# Side-chain substitutions in a nanobody designed against a Bacteroidales acyltransferase

The starting design is a nanobody (VHH) modelled against a loop-rich surface of an acyltransferase from Bacteroidales.

Target sequence: MKIVNRLKKNITIRGLYSLWREYFGLKRKQFGYVGERVVMIPPLNIDNPANVYLYGLNKIEHCTISASIAKFVMKYGAGSAEGLSVHTGNHMRVPGKYYRSIANDDKLNSGQNFDLDVIVEEDVWLGCNVTLLAGVTIGRSSTVAAGAVVTKSLPPYCICGGVPAKPIKFYWTIDQILEHEEKLYPLEERYTRQQLEEIFSRWEKK

Starting design: QVQLVESGGGLVQPGRSLRLSCAASGYSLFSNDVAWYRQAPGKQRELVASITSDGKTNYADSVKGRFTISRDNGKNTVYLQMNSLKPEDTAVYYCNVFFGLYWGQGTQVTVSS

Predicted starting complex, target first:
């Protein structure tokens, strides 16, 4: 026991353990949920896997996920290329205080929630080195281009990108989307024509 | 599972006002597009008002000038101010995020004398 404690204090040994943990130390049972056909390619730097939910047919690779309080959710069929960065938390700002000096009472008195879920809907494709910030949802079947920083939620069935990320183009017509929805989703989970028309109208107004 | 909670419904006389609230826990209404829908008995659910994450609003023609959707920047809450209520506004009102995929349980609004 004394030898083990001495090894834990050795900076080289702690460095090797940290590297081992990123490559081998995460077990699927530590996650909030891991469905079927989930591919995880190390290194994985995940601070709280209990808040990470991977519904199935997912891929994460060489990623950093900070979800200490709020949750990160990938729904069925969503995947990411390497370098995904997810952050579900924010810091409070108070005039006259350094942000690292903010007390818990200040946060409680603000009435604001600084930890907000990040949700990647079904069939989303995240390009390499995408960053997702607190509270964003990536709409069903959207593509987020490589290097994007997502600060606001993005619509479904859309190619999106940039810093900050913006919708660029819907890649299917409404009729094609409805056909896709009919083949993949039960009726109660489908977008309707009316919903898709509203989504397109709001994003096509330039 | 995402949960949204509507509140503020009730029974009111024609011409009066109500303010509905939609709150979520652990889910950002500020970073998302949010909409209010309503469903009267025997009718399809219809869009009433929407607000984008950047603050752009849209209203159904039947409620323009009477209803106002708004967001409280610090409280993760979206409101529907309903003025000059009419009997045809009687419905269950739902808040919804992301255009139809996440729904609350609804709050009843009844406008009658």
């Amino acid at each position: 026991m004394k030898i083990v404690n001495r090894l834990k204090k050795n900076i080289t040994i702690r460095g090797l353990y940290s590297l081992w943990r990123e490559y081998f130390g995460l077990k699927r049972k530590q996650f909030g949920y891991v469905g079927e056909r989930v591919v995880m390619i190390p290194p994985l730097n995940i601070d709280n896997p209990a808040n990470v939910y991977l519904y199935g047919l997912n891929k994460i690779e060489h990623c950093t996920i900070s979800a200490s309080i709020a949750k990160f959710v990938m729904k069925y069929g969503a995947g990411s290329a390497e370098g995904l960065s997810v952050h579900t938390g924010n810091h409070m700002r108070v005039p006259g205080k350094y942000y690292r000096s903010i007390a818990n009472d200040d946060k409680l008195n603000s009435g604001q929630n600084f930890d907000l879920d990040v949700i990647v809907e079904e069939d989303v494709w995240l390009g390499c080195n995408v960053t997702l910030l607190a509270g964003v949802t990536i709409g069903r079947s959207s593509t987020v281009a490589a290097g994007a920083v997502v600060t606001k939620s993005l619509p479904p069935y859309c190619i999106c990108g940039g810093v900050p990320a913006k919708p660029i183009k819907f890649y299917w017509t409404i009729d094609q989307i409805l056909e896709h929805e009919e083949k993949l989703y039960p009726l109660e989970e489908r977008y309707t024509r009316q919903q898709l028309e509203e989504i397109f109208s709001r994003w096509e107004k330039k | 599972q995402v949960q949204l909670v509507e509140s503020g419904g009730g029974l009111v006389q024609p011409g009066r006002s109500l303010r509905l609230s939609c709150a979520a826990s652990g889910y950002s209404l500020f970073s998302n597009d949010v909409a209010w829908y309503r469903q009267a008995p025997g009718k399809q659910r219809e869009l009433v008002a929407s607000i984008t994450s950047d603050g752009k609003t849209n209203y159904a023609d039947s409620v323009k000038g009477r209803f106002t959707i708004s967001r409280d920047n610090g409280k993760n809450t979206v409101y529907l101010q309903m003025n000059s209520l009419k009997p045809e506004d009687t419905a269950v009102y739902y808040c919804n995020v992301f255009f139809g995929l996440y729904w609350g349980q609804g709050t009843q609004v009844t406008v009658s004398s």

Numbering is sequential along each chain and follows no antibody scheme. In the binder's CDR1, Tyr27 lies against target Ile119 and hydrogen-bonds to Thr137, Ser31 and Asn32 engage target Ser153, and Asp33 forms a salt bridge with target Arg202. CDR2 reaches target Lys152, Glu198 and Arg202. In CDR3, Phe98 covers target Thr137 to Gly139, Phe99 rests on the target helix bearing Ile199 and Arg202, and Leu101 meets target Tyr191.

All structures and changes in binding described here are computed predictions, not measurements. Each trial substitutes binder residues in the working design, the best design up to that point.

## 1. Position 58

Changing asparagine 58 to arginine leaves predicted affinity about the same, and the working design stands. In CDR2, Asn58 only grazes target Glu198. Arginine hydrogen-bonds to target Ser201 and lies against Arg202, where repulsion between like charges may cancel the gain.

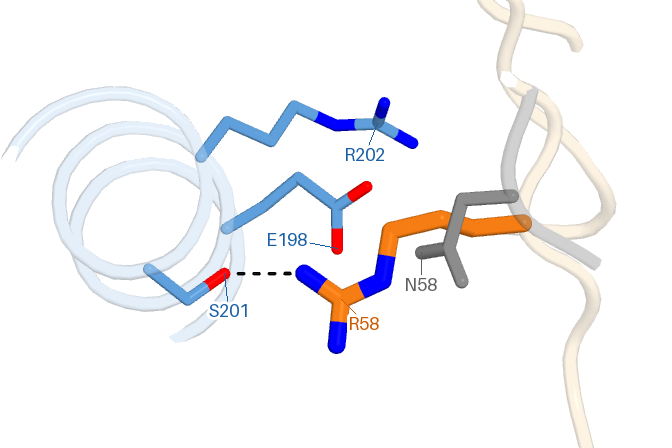
Asparagine 58 to arginine, with the old side chain gray, the new one orange and target Glu198, Ser201 and Arg202 blue. Only one of the repeated predictions is pictured each time, with dashes for its possible hydrogen bonds; a bond that most other predictions lack is treated as absent in the text.

## 2. Positions 28 and 99

The variant combining serine 28 to alanine with phenylalanine 99 to aspartate is predicted to bind worse and is discarded. Ser28 normally touches target Leu116 and Gly135, and Phe99 covers target Ile199 and Arg202. The variant cannot be placed reliably, so the loss of a nonpolar ring is only a possible cause.

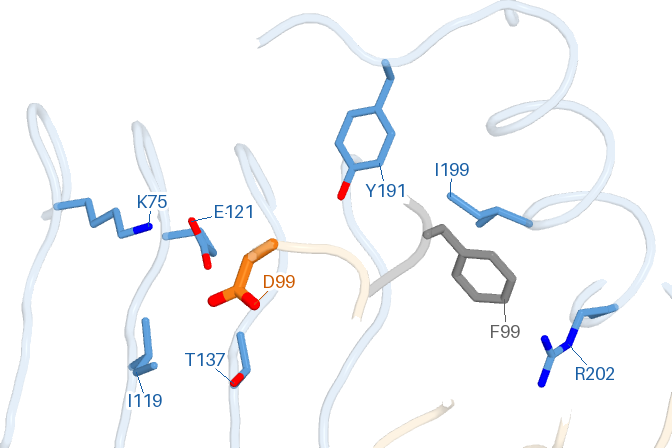
Phenylalanine 99 to aspartate, overlaid on the earlier pose near target Tyr191, Ile199 and Arg202.

## 3. Positions 99 and 100

Together, phenylalanine 99 to serine and glycine 100 to isoleucine hurt predicted binding and are dropped. They remove the ring lying on the target helix and add bulk where glycine skims target Gln195. No dependable pose emerges, and the two effects cannot be separated.

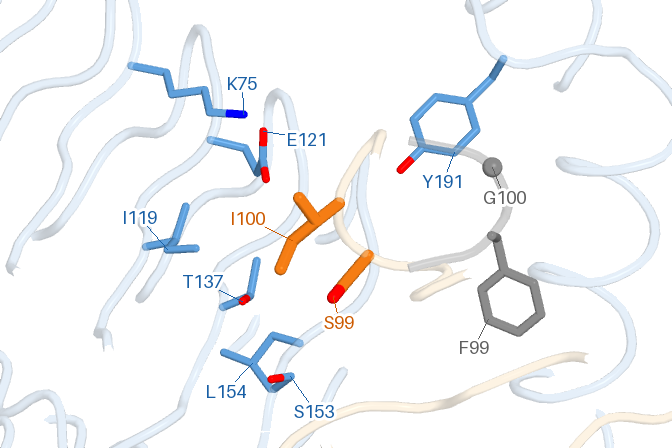
Phenylalanine 99 to serine and glycine 100 to isoleucine, overlaid on the earlier pose near target Glu121, Thr137 and Tyr191.

## 4. Position 33

Aspartate 33 to glutamate leaves computed affinity essentially as it is and is not adopted. Both acids form the salt bridge with target Arg202, suggesting that this pairing tolerates an extra methylene group.

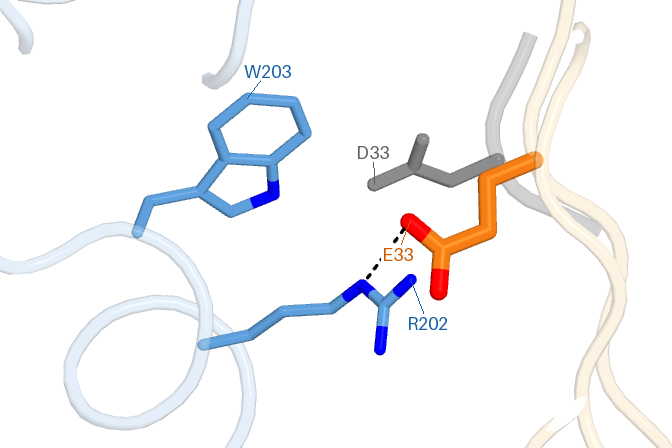
Aspartate 33 to glutamate beside target Arg202 and Trp203.

## 5. Positions 26 and 101

The variant with glycine 26 to leucine and leucine 101 to proline is predicted to bind far better and becomes the working design. Leu26 trades glycine's backbone hydrogen bond to target Asp117 for nonpolar contact with Ile119. Whereas Leu101 meets only target Tyr191, Pro101 also fits against Arg140, Glu189 and Arg190.

The nanobody shifts: Tyr27 now hydrogen-bonds to target Lys75 and Glu121 instead of Thr137, Ser25 gains a backbone bond with target Lys71, and Ser31 loses its bonds to target Ser153. Broader packing and a stiffer CDR3 may both contribute, but neither substitution can be credited alone.

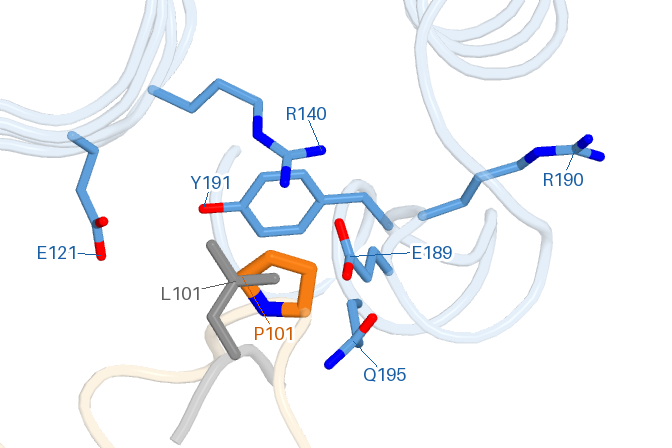
Leucine 101 to proline among target Arg140, Glu189, Arg190 and Tyr191.

## 6. Positions 33 and 99

Aspartate 33 to serine with phenylalanine 99 to leucine impairs modelled binding, and neither is kept. Serine cannot sustain the salt bridge to target Arg202, a plausible cost. Meanwhile, residue 99 moves from target Glu198, Ile199 and Arg202 to Ser153, Pro155 and Trp203, apparently displacing binder Phe98, which may also matter.

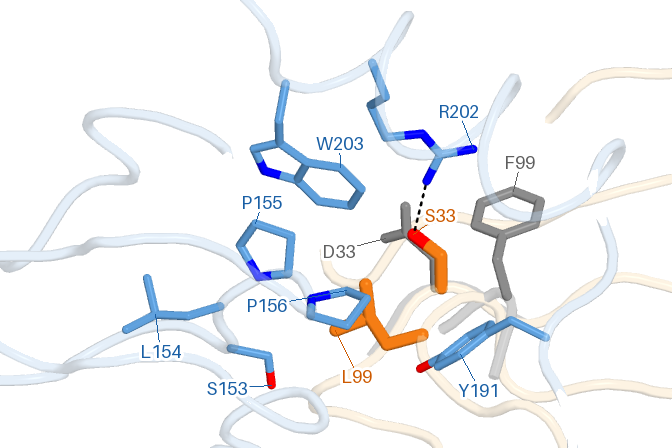
Phenylalanine 99 to leucine and aspartate 33 to serine, with target Ser153, Pro155, Arg202 and Trp203.

## 7. Positions 27 and 100

Tyrosine 27 to threonine with glycine 100 to aspartate greatly weakens predicted affinity and is rejected. Tyr27 combines hydrogen bonds to target Lys75 and Glu121 with packing against Ile119 and Thr137, while the Gly100 backbone bonds to target Gln195. The variant has no trustworthy pose. Threonine is probably too short to replace tyrosine, although the added acid could share the blame.

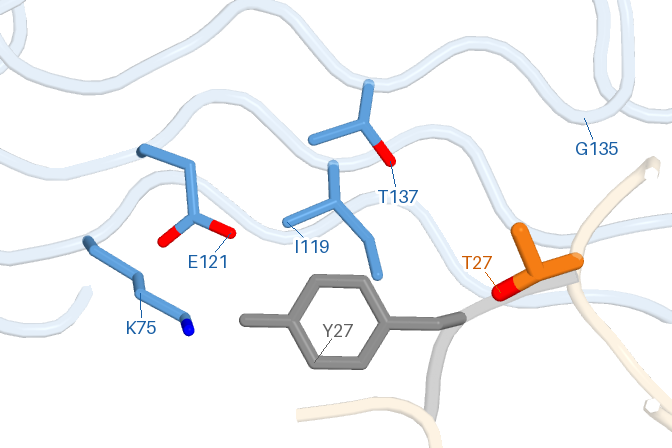
Tyrosine 27 to threonine near target Lys75, Ile119, Glu121 and Thr137.

## 8. Position 102

The tyrosine 102 to histidine variant is roughly equivalent in predicted binding, so tyrosine stays. Tyr102 hydrogen-bonds to target Glu122 and Arg140 and leans on Glu189, whereas histidine only brushes this patch. Those bonds seem to add little, perhaps because water can replace them.

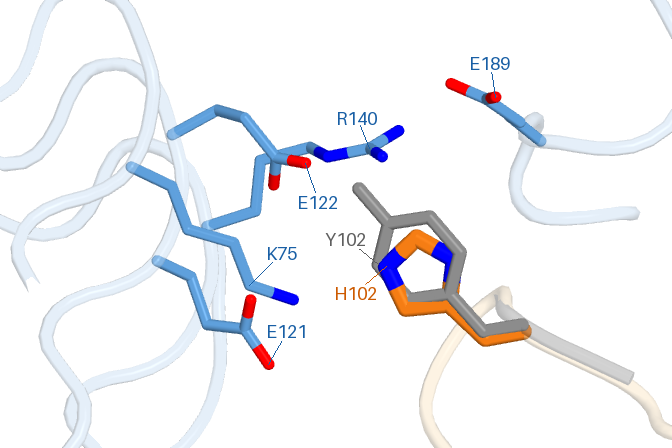
Tyrosine 102 to histidine beside target Glu122, Arg140 and Glu189.

## 9. Positions 32 and 100

Asparagine 32 to glycine with glycine 100 to tyrosine severely hurts computed binding and is set aside. The original residues hydrogen-bond to target Ser153 and Gln195, respectively. With the variant's placement uncertain, a lost polar contact and crowding by the new ring both remain possible explanations.

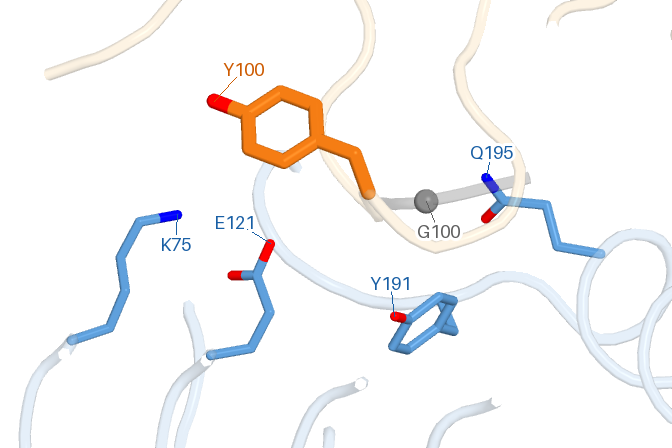
Glycine 100 to tyrosine near target Glu121, Tyr191 and Gln195.

## 10. Position 98

Phenylalanine 98 to isoleucine weakens predicted affinity, and the working design is unchanged. Phe98 lies across target Ser153, Leu154, Pro155 and Trp203, whereas isoleucine makes only glancing contacts. Binder Phe99 leaves target Arg202 for Leu154 to Pro156, suggesting that it fills the vacancy at the expense of its own site.

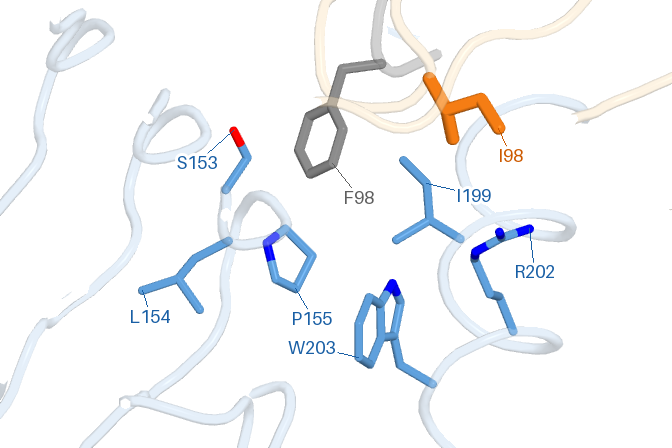
Phenylalanine 98 to isoleucine, with target Ser153, Leu154, Pro155 and Trp203.

## 11. Positions 100 and 101

The variant with glycine 100 to methionine and proline 101 to glutamate is predicted to bind far worse and is discarded. No reliable pose shows what becomes of the backbone bond to target Gln195 or of proline's packing site. A flexible acid near target Glu189 may be a poor replacement for the ring, though methionine's part is unresolved.

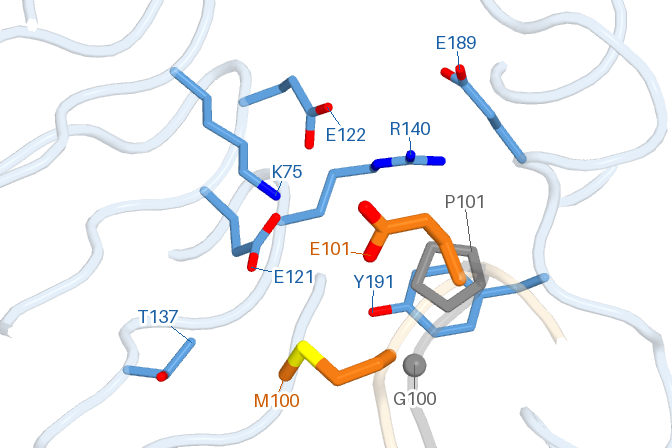
Proline 101 to glutamate and glycine 100 to methionine near target Glu121, Arg140, Glu189 and Tyr191.

## 12. Positions 31 and 102

Serine 31 to valine with tyrosine 102 to arginine hurts predicted binding and is not retained. Valine touches target Gly135, as serine does. Arginine replaces tyrosine's hydrogen bonds with salt bridges to target Glu121, Glu122 and Glu189, but also approaches the positive Lys75 and Arg140. Binder Tyr27 loses its bond to target Lys75, so repulsion and disturbance of CDR1 may outweigh the new ion pairs.

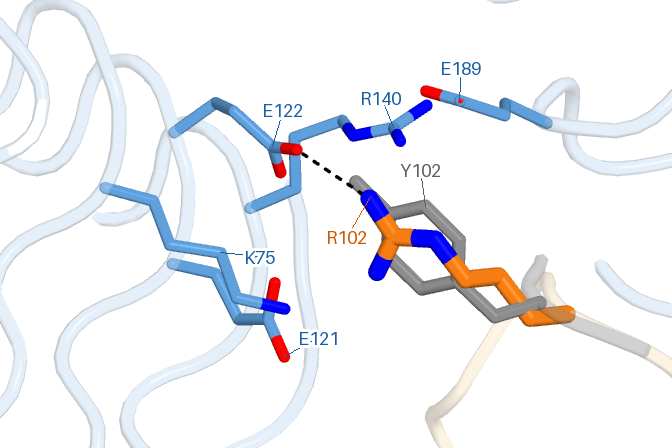
Tyrosine 102 to arginine among target Lys75, Glu121, Glu122, Arg140 and Glu189.

## 13. Position 30

Phenylalanine 30 to aspartate leaves expected affinity much the same and is not carried forward. Phe30 scarcely reaches target Leu116, and aspartate makes no lasting target contact, consistent with a position at the edge of the interface.

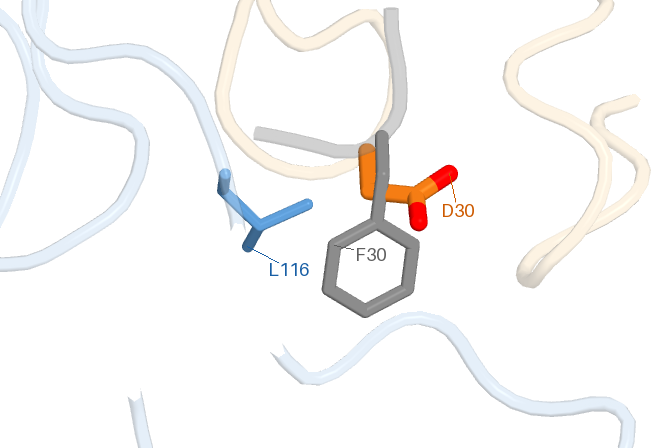
Phenylalanine 30 to aspartate near target Leu116.

## 14. Position 100

The glycine 100 to leucine variant is predicted to bind better and becomes the working design. Leucine keeps the backbone hydrogen bond to target Gln195 and adds packing against Glu121. In the binder framework, Tyr37 gains contact with target Glu198, and Arg45 a backbone bond with target Gln194. Leucine appears to fill available space. Earlier replacements of Gly100 each came with a second substitution, so they do not show that glycine is required.

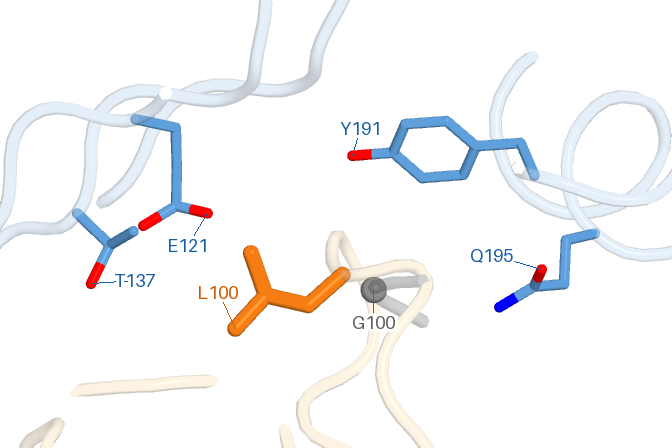
Glycine 100 to leucine, with target Glu121, Thr137, Tyr191 and Gln195.

## 15. Positions 98 and 99

Phenylalanine 98 to isoleucine and phenylalanine 99 to leucine together help predicted binding, and both enter the working design. Residue 98 moves from target Trp203 to Glu198 and Arg202. Residue 99 moves from target Ile199 and Trp203 to Thr137, keeping its backbone bond to Tyr191. Binder Asp33 now touches target Trp203, and binder Ser50 hydrogen-bonds to target Arg202.

Each substitution appears in an earlier losing variant (trials 6 and 10). The smaller side chains may fit best as a pair, or may depend on the newly added Leu100.

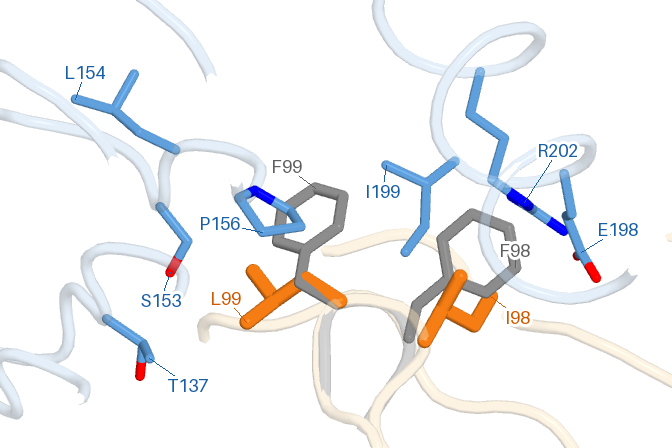
Phenylalanine 98 to isoleucine and phenylalanine 99 to leucine, with target Thr137, Glu198, Ile199 and Arg202.

## 16. Positions 34 and 99

Valine 34 to isoleucine with leucine 99 to aspartate sharply lowers computed affinity and is rejected. Neither residue at position 34 has a persistent target contact. Asp99 leaves target Thr137, gaining a salt bridge to Arg202 and a hydrogen bond to Trp203, while binder Tyr27, Asn32 and Asp33 each lose a contact. Stripping water from the carboxylate and loosening CDR1 may cost more than the new bonds return, though an internal effect of Ile34 cannot be excluded.

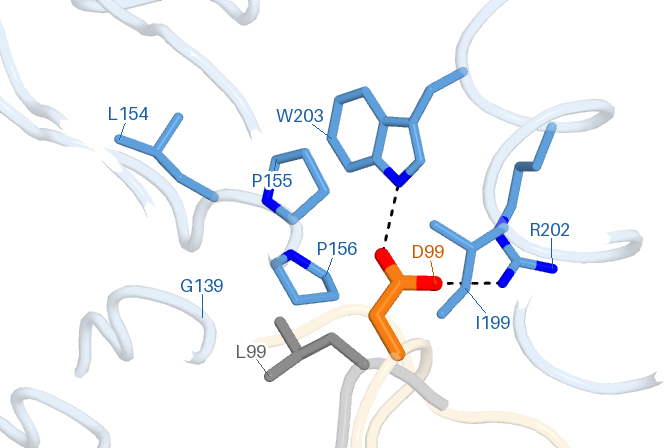
Leucine 99 to aspartate near target Ile199, Arg202 and Trp203.

## 17. Position 102

The tyrosine 102 to lysine variant is predicted to bind about as well as the working design, which keeps tyrosine. Lysine gives up the contacts with target Glu122, Arg140 and Glu189 and merely skirts Glu188. As with histidine, tyrosine's hydrogen bonds appear dispensable.

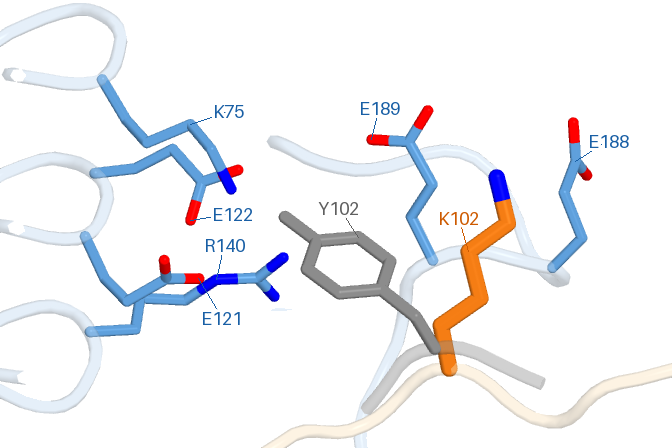
Tyrosine 102 to lysine near target Glu122, Arg140, Glu188 and Glu189.

## The resulting design and the target's preferences

The best design overall comes from trial 15. It carries glycine 26 to leucine, phenylalanine 98 to isoleucine, phenylalanine 99 to leucine, glycine 100 to leucine and leucine 101 to proline. Its interface is modelled with confidence, and it is predicted to bind far better than the starting design.

Final design: QVQLVESGGGLVQPGRSLRLSCAASLYSLFSNDVAWYRQAPGKQRELVASITSDGKTNYADSVKGRFTISRDNGKNTVYLQMNSLKPEDTAVYYCNVILLPYWGQGTQVTVSS

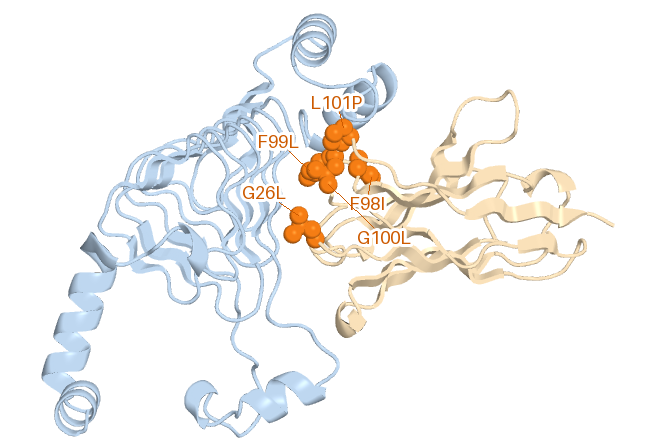
The whole final complex, with the target pale blue, the binder pale orange and side chains that differ from the start as orange spheres.

The predictions favor a nonpolar CDR3 segment of Ile98, Leu99, Leu100 and Pro101. Its side chains cover target Glu121, Thr137, Glu189 to Tyr191, Glu198 and Arg202, while its backbone hydrogen-bonds to target Tyr191 and Gln195. These binder positions are best judged together, since the same substitution can fare differently beside different neighbours.

In CDR1, the favored design has a nonpolar residue 26 against target Ile119, a tyrosine at 27 reaching target Lys75 and Glu121, a hydrogen-bonding residue 32 beside target Thr137 and Ser153, and an acid at 33 facing target Arg202. Most of this evidence comes from paired substitutions. Binder positions 30, 58 and 102 tolerate the single substitutions tried, without gain.

The predictions disfavor variants that put acids at positions 99 to 101, shorten the side chains at 27, 32 or 33, or pair Val31 with Arg102. On this target, extra salt bridges do not ensure better predicted binding, and every improvement comes with aliphatic residues at the interface.